Antibody Fv variants against a DUF3572 domain-containing protein

The target is a DUF3572 domain-containing protein from Hyphomicrobiales.

Target sequence: MIRDREPPMSLEGAEQLAIKALAFLASEPEELGRFLALAGIGPETLRTAAADPGFLAAVLEYFLENEPLLLVLAARDNIRPTMFAAARFLLDREMSDGDHSA

Starting Fv, numbered sequentially along each chain: VH: QVQLVQSGAEVKKPGASVKVSCKAFGYIFTDRHMHWVRQAPGQGLEWVGWINPDSGETNYAQKFQGRVTMTRDTSISTAYMELSRLRSDDTAVYYCARYTFRTLGLDIWGQGTMVTVSS VL: DIQMTQSPSSVSASVGDRVTIACRASESIEIFLNWYQQRPGKAPQLLIYAASRLQSGVPSRFSGSGSGTDFTLTINSLQPEDFATYYCQQNDEDPWTFGGGTKLEIK

This is the structural model for those sequences.
């Protein structure tokens, strides 16, 4: 093996990354407040919202628009930065599949 | 609106150095990595490296290690690439390009700077 | 380093035609493949990212597909402005590498 590589991103992995990103925001009050304002929800509903793929996608989107913040988390947790985009794309597909089941 | 404007064409002799500038407009310069890509006349694209304008961290392609230095001046939103000990096969158009994790790509490119190395 | 192989190296087609361009990676790059369009004398422009997603402002006649090692760019109903060279590029790992390019000439 010439290089070290993580397994391909799965839907479960994407959800776990988004939850990790949310937990990081929760430790950063200023960033969390900014995100919640954009998402239009109060801090009291965060745990319930974490089960929603649309909310998890919004968390990842916040990081993708704030690359310095993304790089801090990626470095801290040894995550390839490209996994944030991959996870966002997978969660986007999950939202579309959910709509079709109606 | 969002654009990258590069310095003008350069003609150099072998052994000299060249420093190309790339000024960013219309976005927060420190929010995105800046990549440098070159293209020899009639040839394809070749990645040179990137700089993180926020931290100053860099990563260079192996073939340019020891000859390329990427810097920036955040007060004027400008990235620089300096290539030393020039050879004739360094003749190329040098592009700066903005990277974003949202698109995983180089979404905004400078107009290119032609560097000609001839004896 | 991951090598990117494009085919064909050039293609001639007429306005209204459908063209496909292939790109192969020397090892799996999952979906971490971009397509760029470079018109003569101009800088490249991002066309498609993440193998299949269109960059903002790109006409819907462009599409990308594939994952792993085999990727395709498709241009439906060619227009005169599509005369350009197309490059695939992997961003799965440093160093970033580009395909050799495919020159599209409009008859």
């Amino acid at each position: 093996m010439i290089r070290d590589r993580e397994p391909p991103m799965s839907l479960e992995g994407a959800e776990q990354l988004a939850i990790k990103a949310l937990a990081f925001l929760a430790s950063e009050p200023e960033e969390l407040g900014r995100f919640l304002a954009l998402a239009g929800i109060g801090p009291e509903t965060l745990r319930t919202a974490a089960a929603d793929p649309g909310f998890l996608a919004a968390v990842l989107e916040y990081f993708l628009e704030n690359e310095p913040l993304l790089l801090v988390l990626a470095a801290r947790d040894n995550i390839r930065p490209t996994m944030f985009a991959a996870a966002r794309f997978l969660l986007d597909r999950e939202m579309s599949d959910g709509d079709h089941s109606a | 609106q969002v654009q990258l404007v590069q310095s003008g064409a350069e003609v150099k002799k072998p052994g000299a150095s060249v420093k190309v500038s790339c000024k960013a407009f219309g976005y927060i310069f420190t929010d995105r990595h800046m990549h440098w890509v070159r293209q020899a006349p009639g040839q394809g694209l070749e990645w040179v490296g990137w700089i993180n304008p926020d931290s100053g961290e860099t990563n260079y392609a192996q073939k340019f290690q020891g000859r390329v230095t990427m810097t920036r001046d955040t007060s004027i939103s400008t990235a620089y690439m300096e290539l030393s000990r020039l050879r004739s096969d360094d003749t190329a158009v040098y592009y700066c390009a903005r990277y974003t994790f949202r698109t995983l790509g180089l979404d905004i490119w400078g107009q290119g700077t032609m560097v000609t190395v001839s004896s | 380093d991951i090598q990117m192989t494009q085919s064909p190296s050039s293609v001639s087609a007429s306005v209204g035609d459908r063209v496909t361009i292939a790109c192969r990676a020397s090892e799996s790059i999952e979906i971490f493949l971009n397509w760029y369009q470079q018109r003569p004398g101009k800088a490249p422009q991002l066309l498609i990212y993440a193998a299949s997603r269109l960059q903002s402002g790109v006409p819907s006649r462009f599409s990308g597909s594939g994952s792993g090692t085999d990727f395709t760019l498709t241009i439906n109903s060619l227009q005169p402005e599509d005369f350009a060279t197309y490059y695939c590029q992997q961003n799965d790992e440093d160093p970033w590498t580009f395909g050799g390019g495919t020159k599209l000439e409009i008859k």

All structures and effects on binding described here are computed, and none comes from an experiment.

Trial 1 makes light F32Y in CDR-L1, where the phenylalanine rests against target Thr82, Met83 and Ala86. The variant ranks worse than the start. It has no reliably modelled pose, so contacts cannot explain why the added hydroxyl is unfavorable in this background.

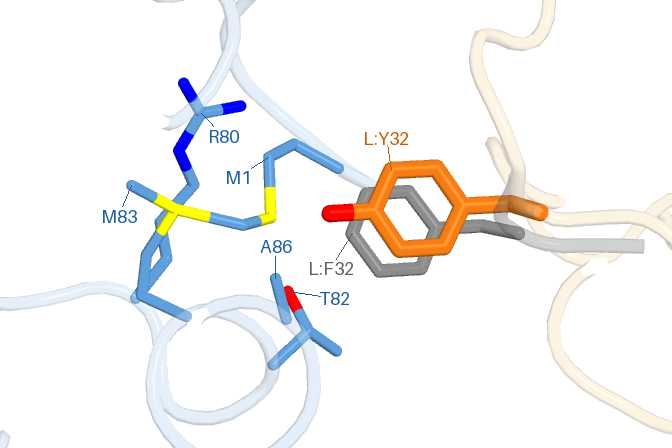
Light F32Y with target Met1, Arg80, Thr82, Met83 and Ala86, showing the old side chain in gray, the new one in orange and target residues in blue. In every panel, a dashed line is a polar contact in that particular model; the text counts only contacts that most of the models share.

Trial 2 combines heavy R32Y + heavy T100I + light D92Y. Heavy Arg32 forms a salt bridge with target Glu65, heavy Thr100 grazes target Glu67, and light Asp92 pairs with target Arg3 and Arg80. Predicted affinity decreases. The new pose is uncertain, but removing two charges that complement the target is a plausible cause.

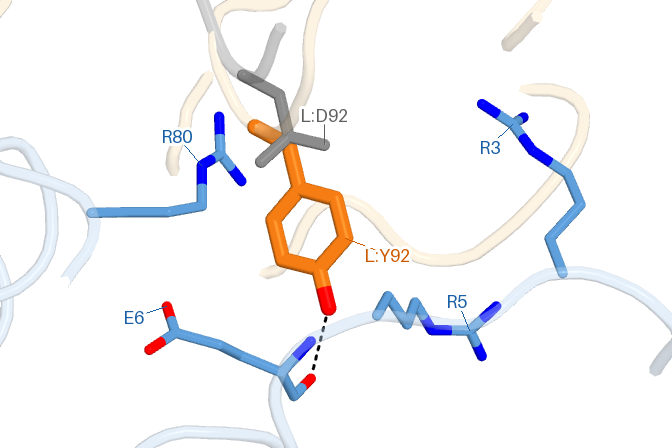
Light D92Y with target Arg3, Arg5, Glu6 and Arg80.

Trial 3 tests heavy R32Y + heavy Y99F + light F32Y. Heavy Arg32 pairs with target Glu65, heavy Tyr99 lightly contacts target Glu67 and Thr82, and light Phe32 lies on the target helix around Met83. The result is a predicted loss. No dependable pose emerges, and although light F32Y is unfavorable alone in this background, the share of each edit is unknown.

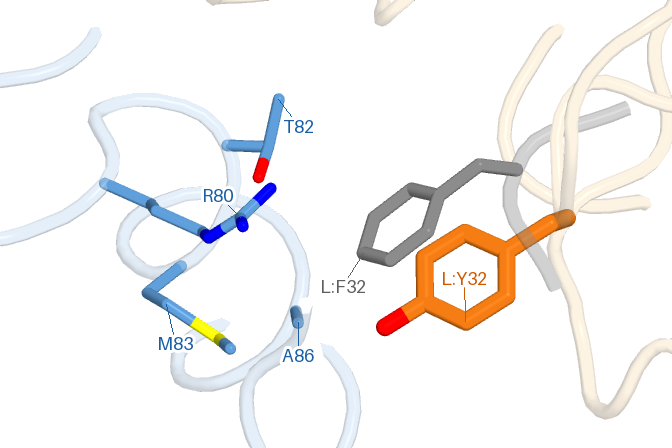
Light F32Y with target Arg80, Thr82, Met83 and Ala86.

Trial 4 makes heavy L104I + light E27Y + light F32E. Heavy Leu104 sits against target Thr82 and Ala85, light Glu27 brushes target Arg3 and Arg5, and light Phe32 covers target Thr82, Met83 and Ala86. The modelled interaction gets weaker, leaving the start as the running best. The pose is again unresolved, though a carboxylate would probably suit this largely nonpolar patch poorly.

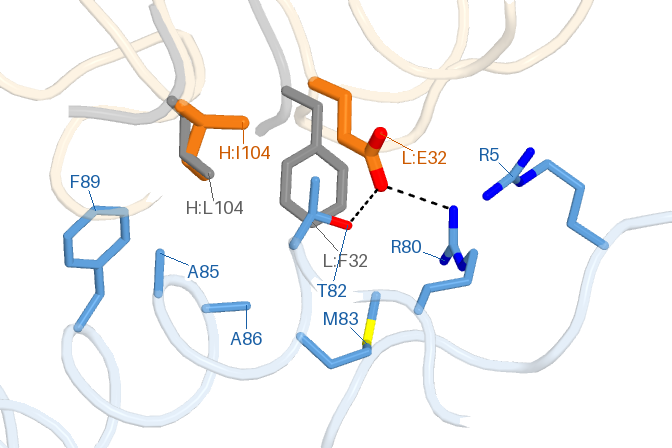
Light F32E + heavy L104I with target residues including Thr82, Met83, Ala85 and Ala86.

Trial 5 makes heavy F101Y in CDR-H3. The phenylalanine nestles among target Glu67, Leu70, Leu71 and Pro81, with a backbone hydrogen bond to Glu67. Predicted affinity increases, and this becomes the running best. Tyrosine keeps those contacts and also reaches target Thr82, which suggests that the hydroxyl extends the fit toward a polar edge without disturbing the ring.

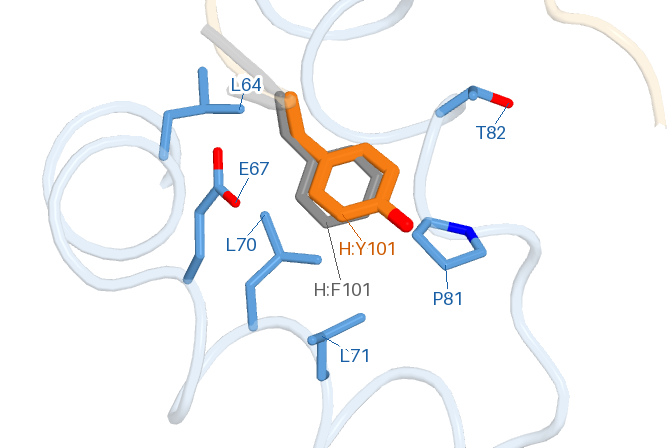
Heavy F101Y with target Leu64, Glu67, Leu70, Leu71, Pro81 and Thr82.

Trial 6 combines heavy R102N + light E30A + light F32Y. In the running best, heavy Arg102 forms salt bridges with target Glu61 and Glu65, light Glu30 pairs with target Arg80, and light Phe32 contacts target Arg80, Thr82 and Met83. The combination ranks worse. Heavy Asn102 makes only a hydrogen bond to Glu65, light Ala30 has no lasting contact, and light Tyr32 just skims target Met83 and Ala86. The missing charge pairs probably matter, though no edit is isolated.

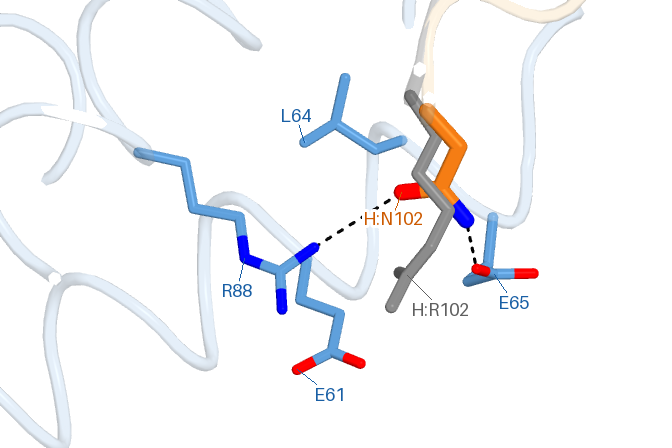
Heavy R102N with target Glu61, Leu64, Glu65 and Arg88.

Trial 7 makes heavy N52Y in CDR-H2, where the asparagine scarcely reaches target Leu71. The edit is expected to enhance affinity and joins heavy F101Y in the running best. The ring now lies against Leu71, probably covering nonpolar surface that the small amide leaves exposed. Elsewhere, heavy Asp31 gains contact with target Pro68, light Glu30 with target Pro8, and light Arg53 with target Asp92. Light Glu30 gives up its bridge to target Arg80, and light Phe32 its contact with target Thr82.

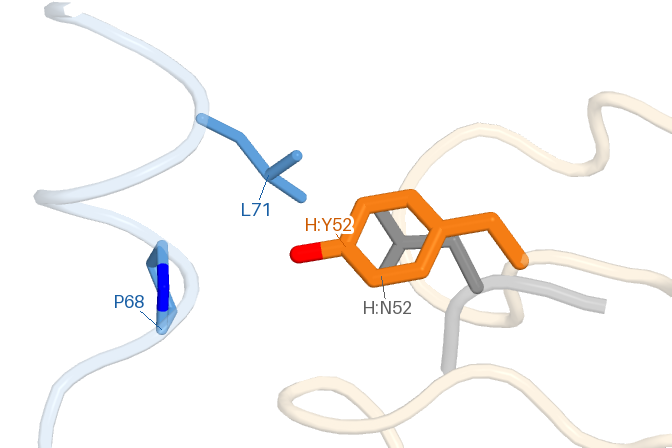
Heavy N52Y with target Pro68 and Leu71.

Trial 8 tests heavy Y101F + light I29L + light R53F. Heavy Tyr101 spans the site between target Glu67 and Thr82, light Ile29 grazes target Arg5, and light Arg53 lies against target Phe89 while forming a salt bridge with target Asp92. A large predicted loss follows. Heavy Phe101 no longer reaches Thr82, light Leu29 makes no steady contact, and light Phe53 keeps Phe89 but loses Asp92. Losing the hydroxyl and the charge pair may both contribute.

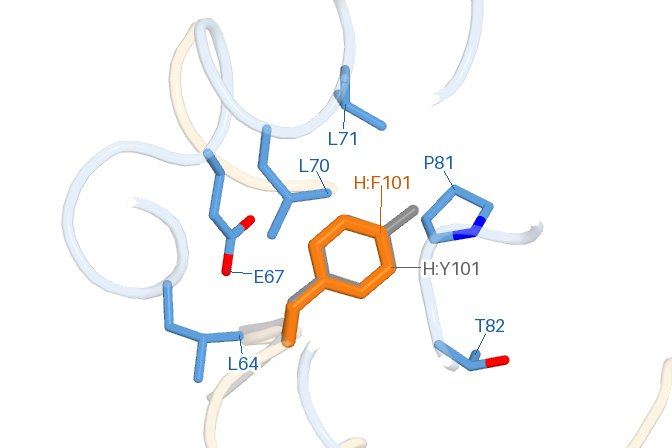
Heavy Y101F with target Leu64, Glu67, Leu70, Leu71, Pro81 and Thr82.

Trial 9 makes heavy T100H, replacing a threonine in marginal contact with target Glu67. The modelled interaction gets much weaker. Histidine only brushes target Leu64 and Glu65. Glu67 loses its backbone hydrogen bond from heavy Tyr101 and the salt bridge it has with heavy Arg32 in the running best. Heavy Arg32, His33 and Tyr52 find new contacts that apparently fail to compensate. The imidazole ring may unsettle the arrangement around Glu67.

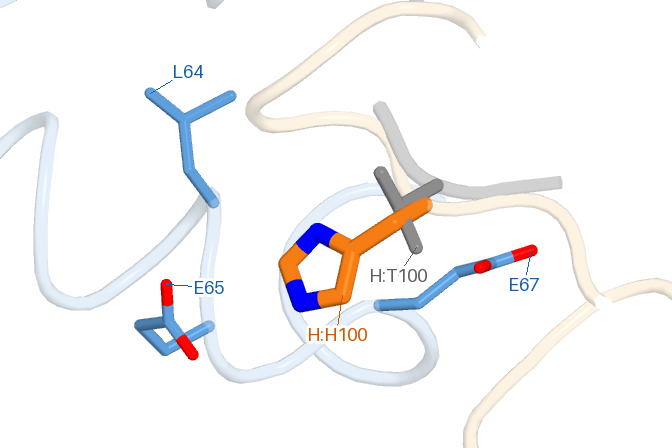
Heavy T100H with target Leu64, Glu65 and Glu67.

Trial 10 makes heavy Y52R, replacing the ring that covers target Leu71. The variant ranks far worse. Arginine still lies on Leu71 and light Phe32 regains target Thr82, but heavy Arg32 loses its bridge to target Glu67, and light Arg53 its packing against target Asp92. A flexible, charged chain seems a poor substitute for an aromatic face beside this leucine.

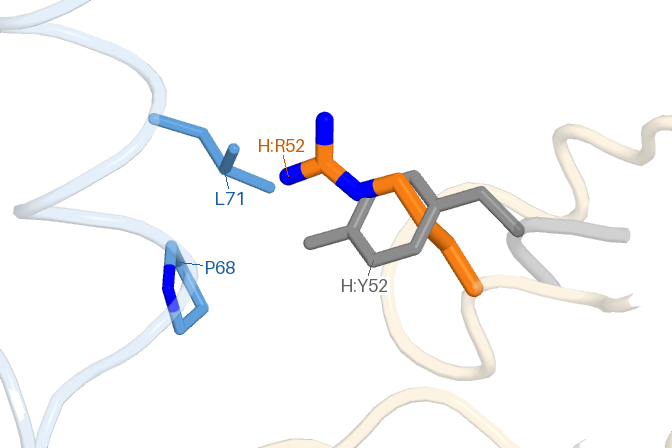
Heavy Y52R with target Pro68 and Leu71.

Trial 11 makes light F32N, where the phenylalanine now rests on target Met83 and Ala86. Predicted affinity decreases sharply. Asparagine holds no steady contact, and light Glu27 loses its bridge to target Arg5, while light Glu30 and Arg53 lose packing against target Pro8 and Asp92, respectively. A large ring here probably both covers the helix and helps seat the light chain.

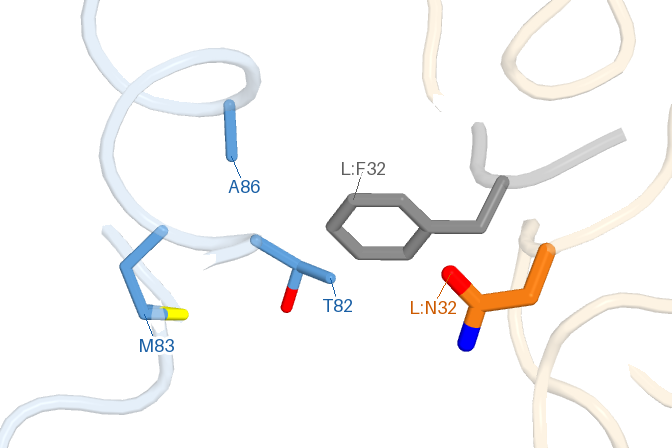
Light F32N with target Thr82, Met83 and Ala86.

Trial 12 combines heavy T100A + heavy Y101F + light S28T. Heavy Thr100 skims target Glu67, heavy Tyr101 reaches across to target Thr82, and light Ser28 makes a backbone hydrogen bond to target Arg5. The set is expected to reduce affinity greatly. Heavy Ala100 still grazes Glu67, but heavy Phe101 lacks the Thr82 contact, light Thr28 lets go of Arg5, and light Arg53 loses packing against target Phe89 and Asp92. Undoing heavy F101Y likely contributes, though the edits cannot be separated.

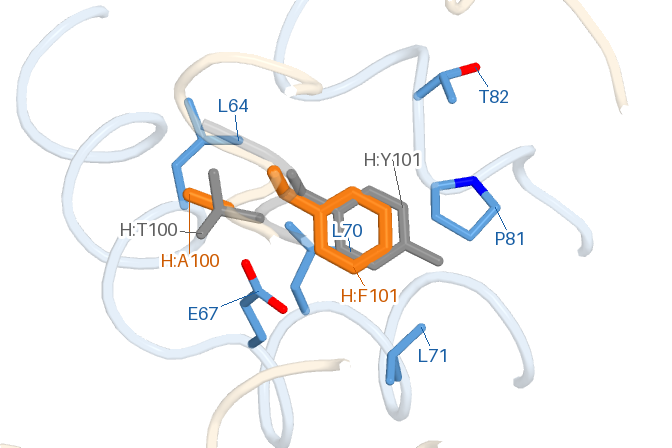
Heavy Y101F + heavy T100A with target Leu64, Glu67, Leu70, Leu71, Pro81 and Thr82.

Trial 13 makes heavy T100I alone, at the threonine bordering target Glu67. Predicted affinity is essentially unchanged, and the running best keeps threonine. Isoleucine touches Glu67 just as lightly. Light Phe32 regains target Thr82, while light Arg53 loses packing against target Asp92 and light Glu93 its bridge to target Arg5. Being beta-branched like threonine, isoleucine may preserve a loop shape that histidine disturbs.

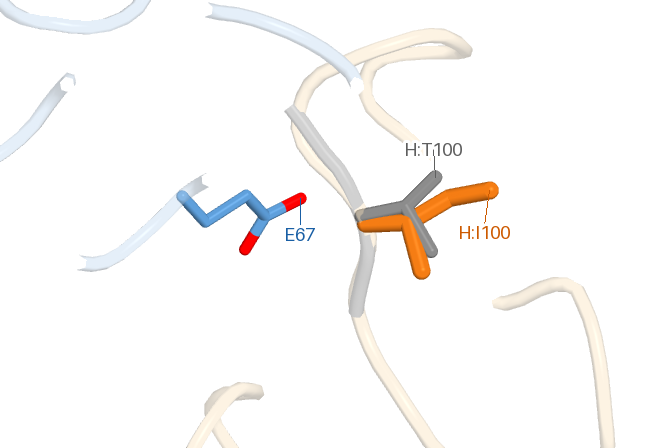
Heavy T100I with target Glu67.

Trial 14 tests heavy R32K + light F32Y. Heavy Arg32 forms a salt bridge with target Glu67, and light Phe32 lies on target Met83 and Ala86. The pair brings a predicted gain, and both edits enter the running best. Lysine keeps the bridge, the tyrosine shifts to target Thr82, and light Glu27 loses its bridge to target Arg5. Since light F32Y ranks worse in the starting design, either the heavy-chain changes alter how it fits or the lysine outweighs its cost.

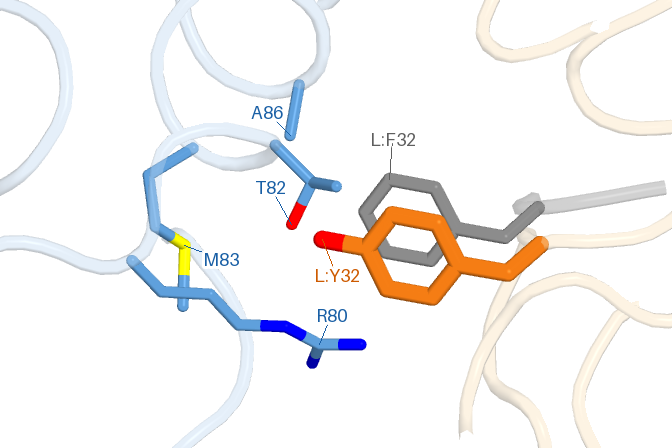
Light F32Y with target Arg80, Thr82, Met83 and Ala86.

Trial 15 makes heavy T103L + heavy G105A + light L33F, at positions with no steady target contact. The modelled interaction gets stronger, and all three edits are kept. Heavy Leu103 just reaches target Phe89, while the other two remain out of contact. Nearby, heavy Thr100 gains a hydrogen bond to target Glu67, heavy Arg102 settles against target Leu64, and light Ile31 against target Phe89. The effect is probably indirect, with larger side chains bracing the loops, and cannot be assigned to one edit.

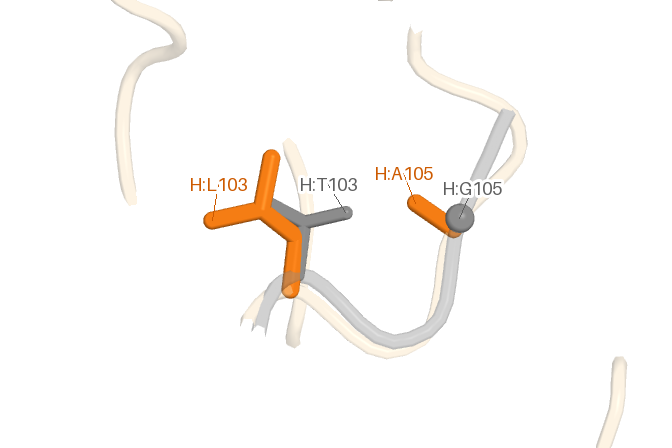
Heavy T103L + heavy G105A, with no target residue close enough to be drawn.

The design from trial 15 is the best overall, ranking far better than the start with a confidently predicted interface. It carries heavy R32K + N52Y + F101Y + T103L + G105A and light F32Y + L33F.

Final Fv: VH: QVQLVQSGAEVKKPGASVKVSCKAFGYIFTDKHMHWVRQAPGQGLEWVGWIYPDSGETNYAQKFQGRVTMTRDTSISTAYMELSRLRSDDTAVYYCARYTYRLLALDIWGQGTMVTVSS VL: DIQMTQSPSSVSASVGDRVTIACRASESIEIYFNWYQQRPGKAPQLLIYAASRLQSGVPSRFSGSGSGTDFTLTINSLQPEDFATYYCQQNDEDPWTFGGGTKLEIK

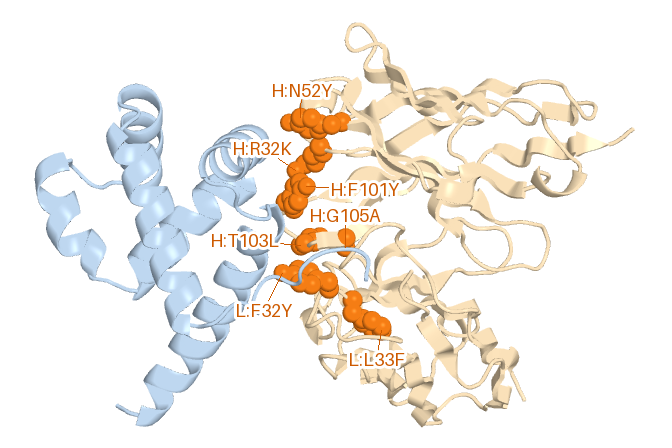
The whole final complex, with the target in pale blue, the binder in pale orange and side chains that differ from the start as orange spheres.

Against this target, the predictions favor an aromatic center flanked by complementary charges. The clearest support, from single edits, is for tyrosine at heavy 101, between target Glu67, Leu71, Pro81 and Thr82, and tyrosine at heavy 52, over target Leu71. Light 32 also favors a ring, though tyrosine gains only alongside heavy R32K. Heavy Leu104 covers target Thr82 and Ala85, while light Ile31, Tyr49, Ala50 and Arg53 surround target Phe89.

The charge preferences rest on modelled contacts and combined edits, so they are less certain. They point to basic residues at heavy 32 for target Glu67, heavy 102 for target Glu61 and Glu65, and light 53 for target Asp92. Acidic residues suit light 30, facing target Arg5, and light 92, facing target Arg3, Arg5 and Arg80.

The predictions accept threonine or isoleucine at heavy 100 and favor larger nonpolar residues at heavy 103, heavy 105 and light 33 as a set. They disfavor histidine at heavy 100, arginine at heavy 52, a small polar residue at light 32, and combinations that remove the charge pairs or the hydroxyl of heavy Tyr101.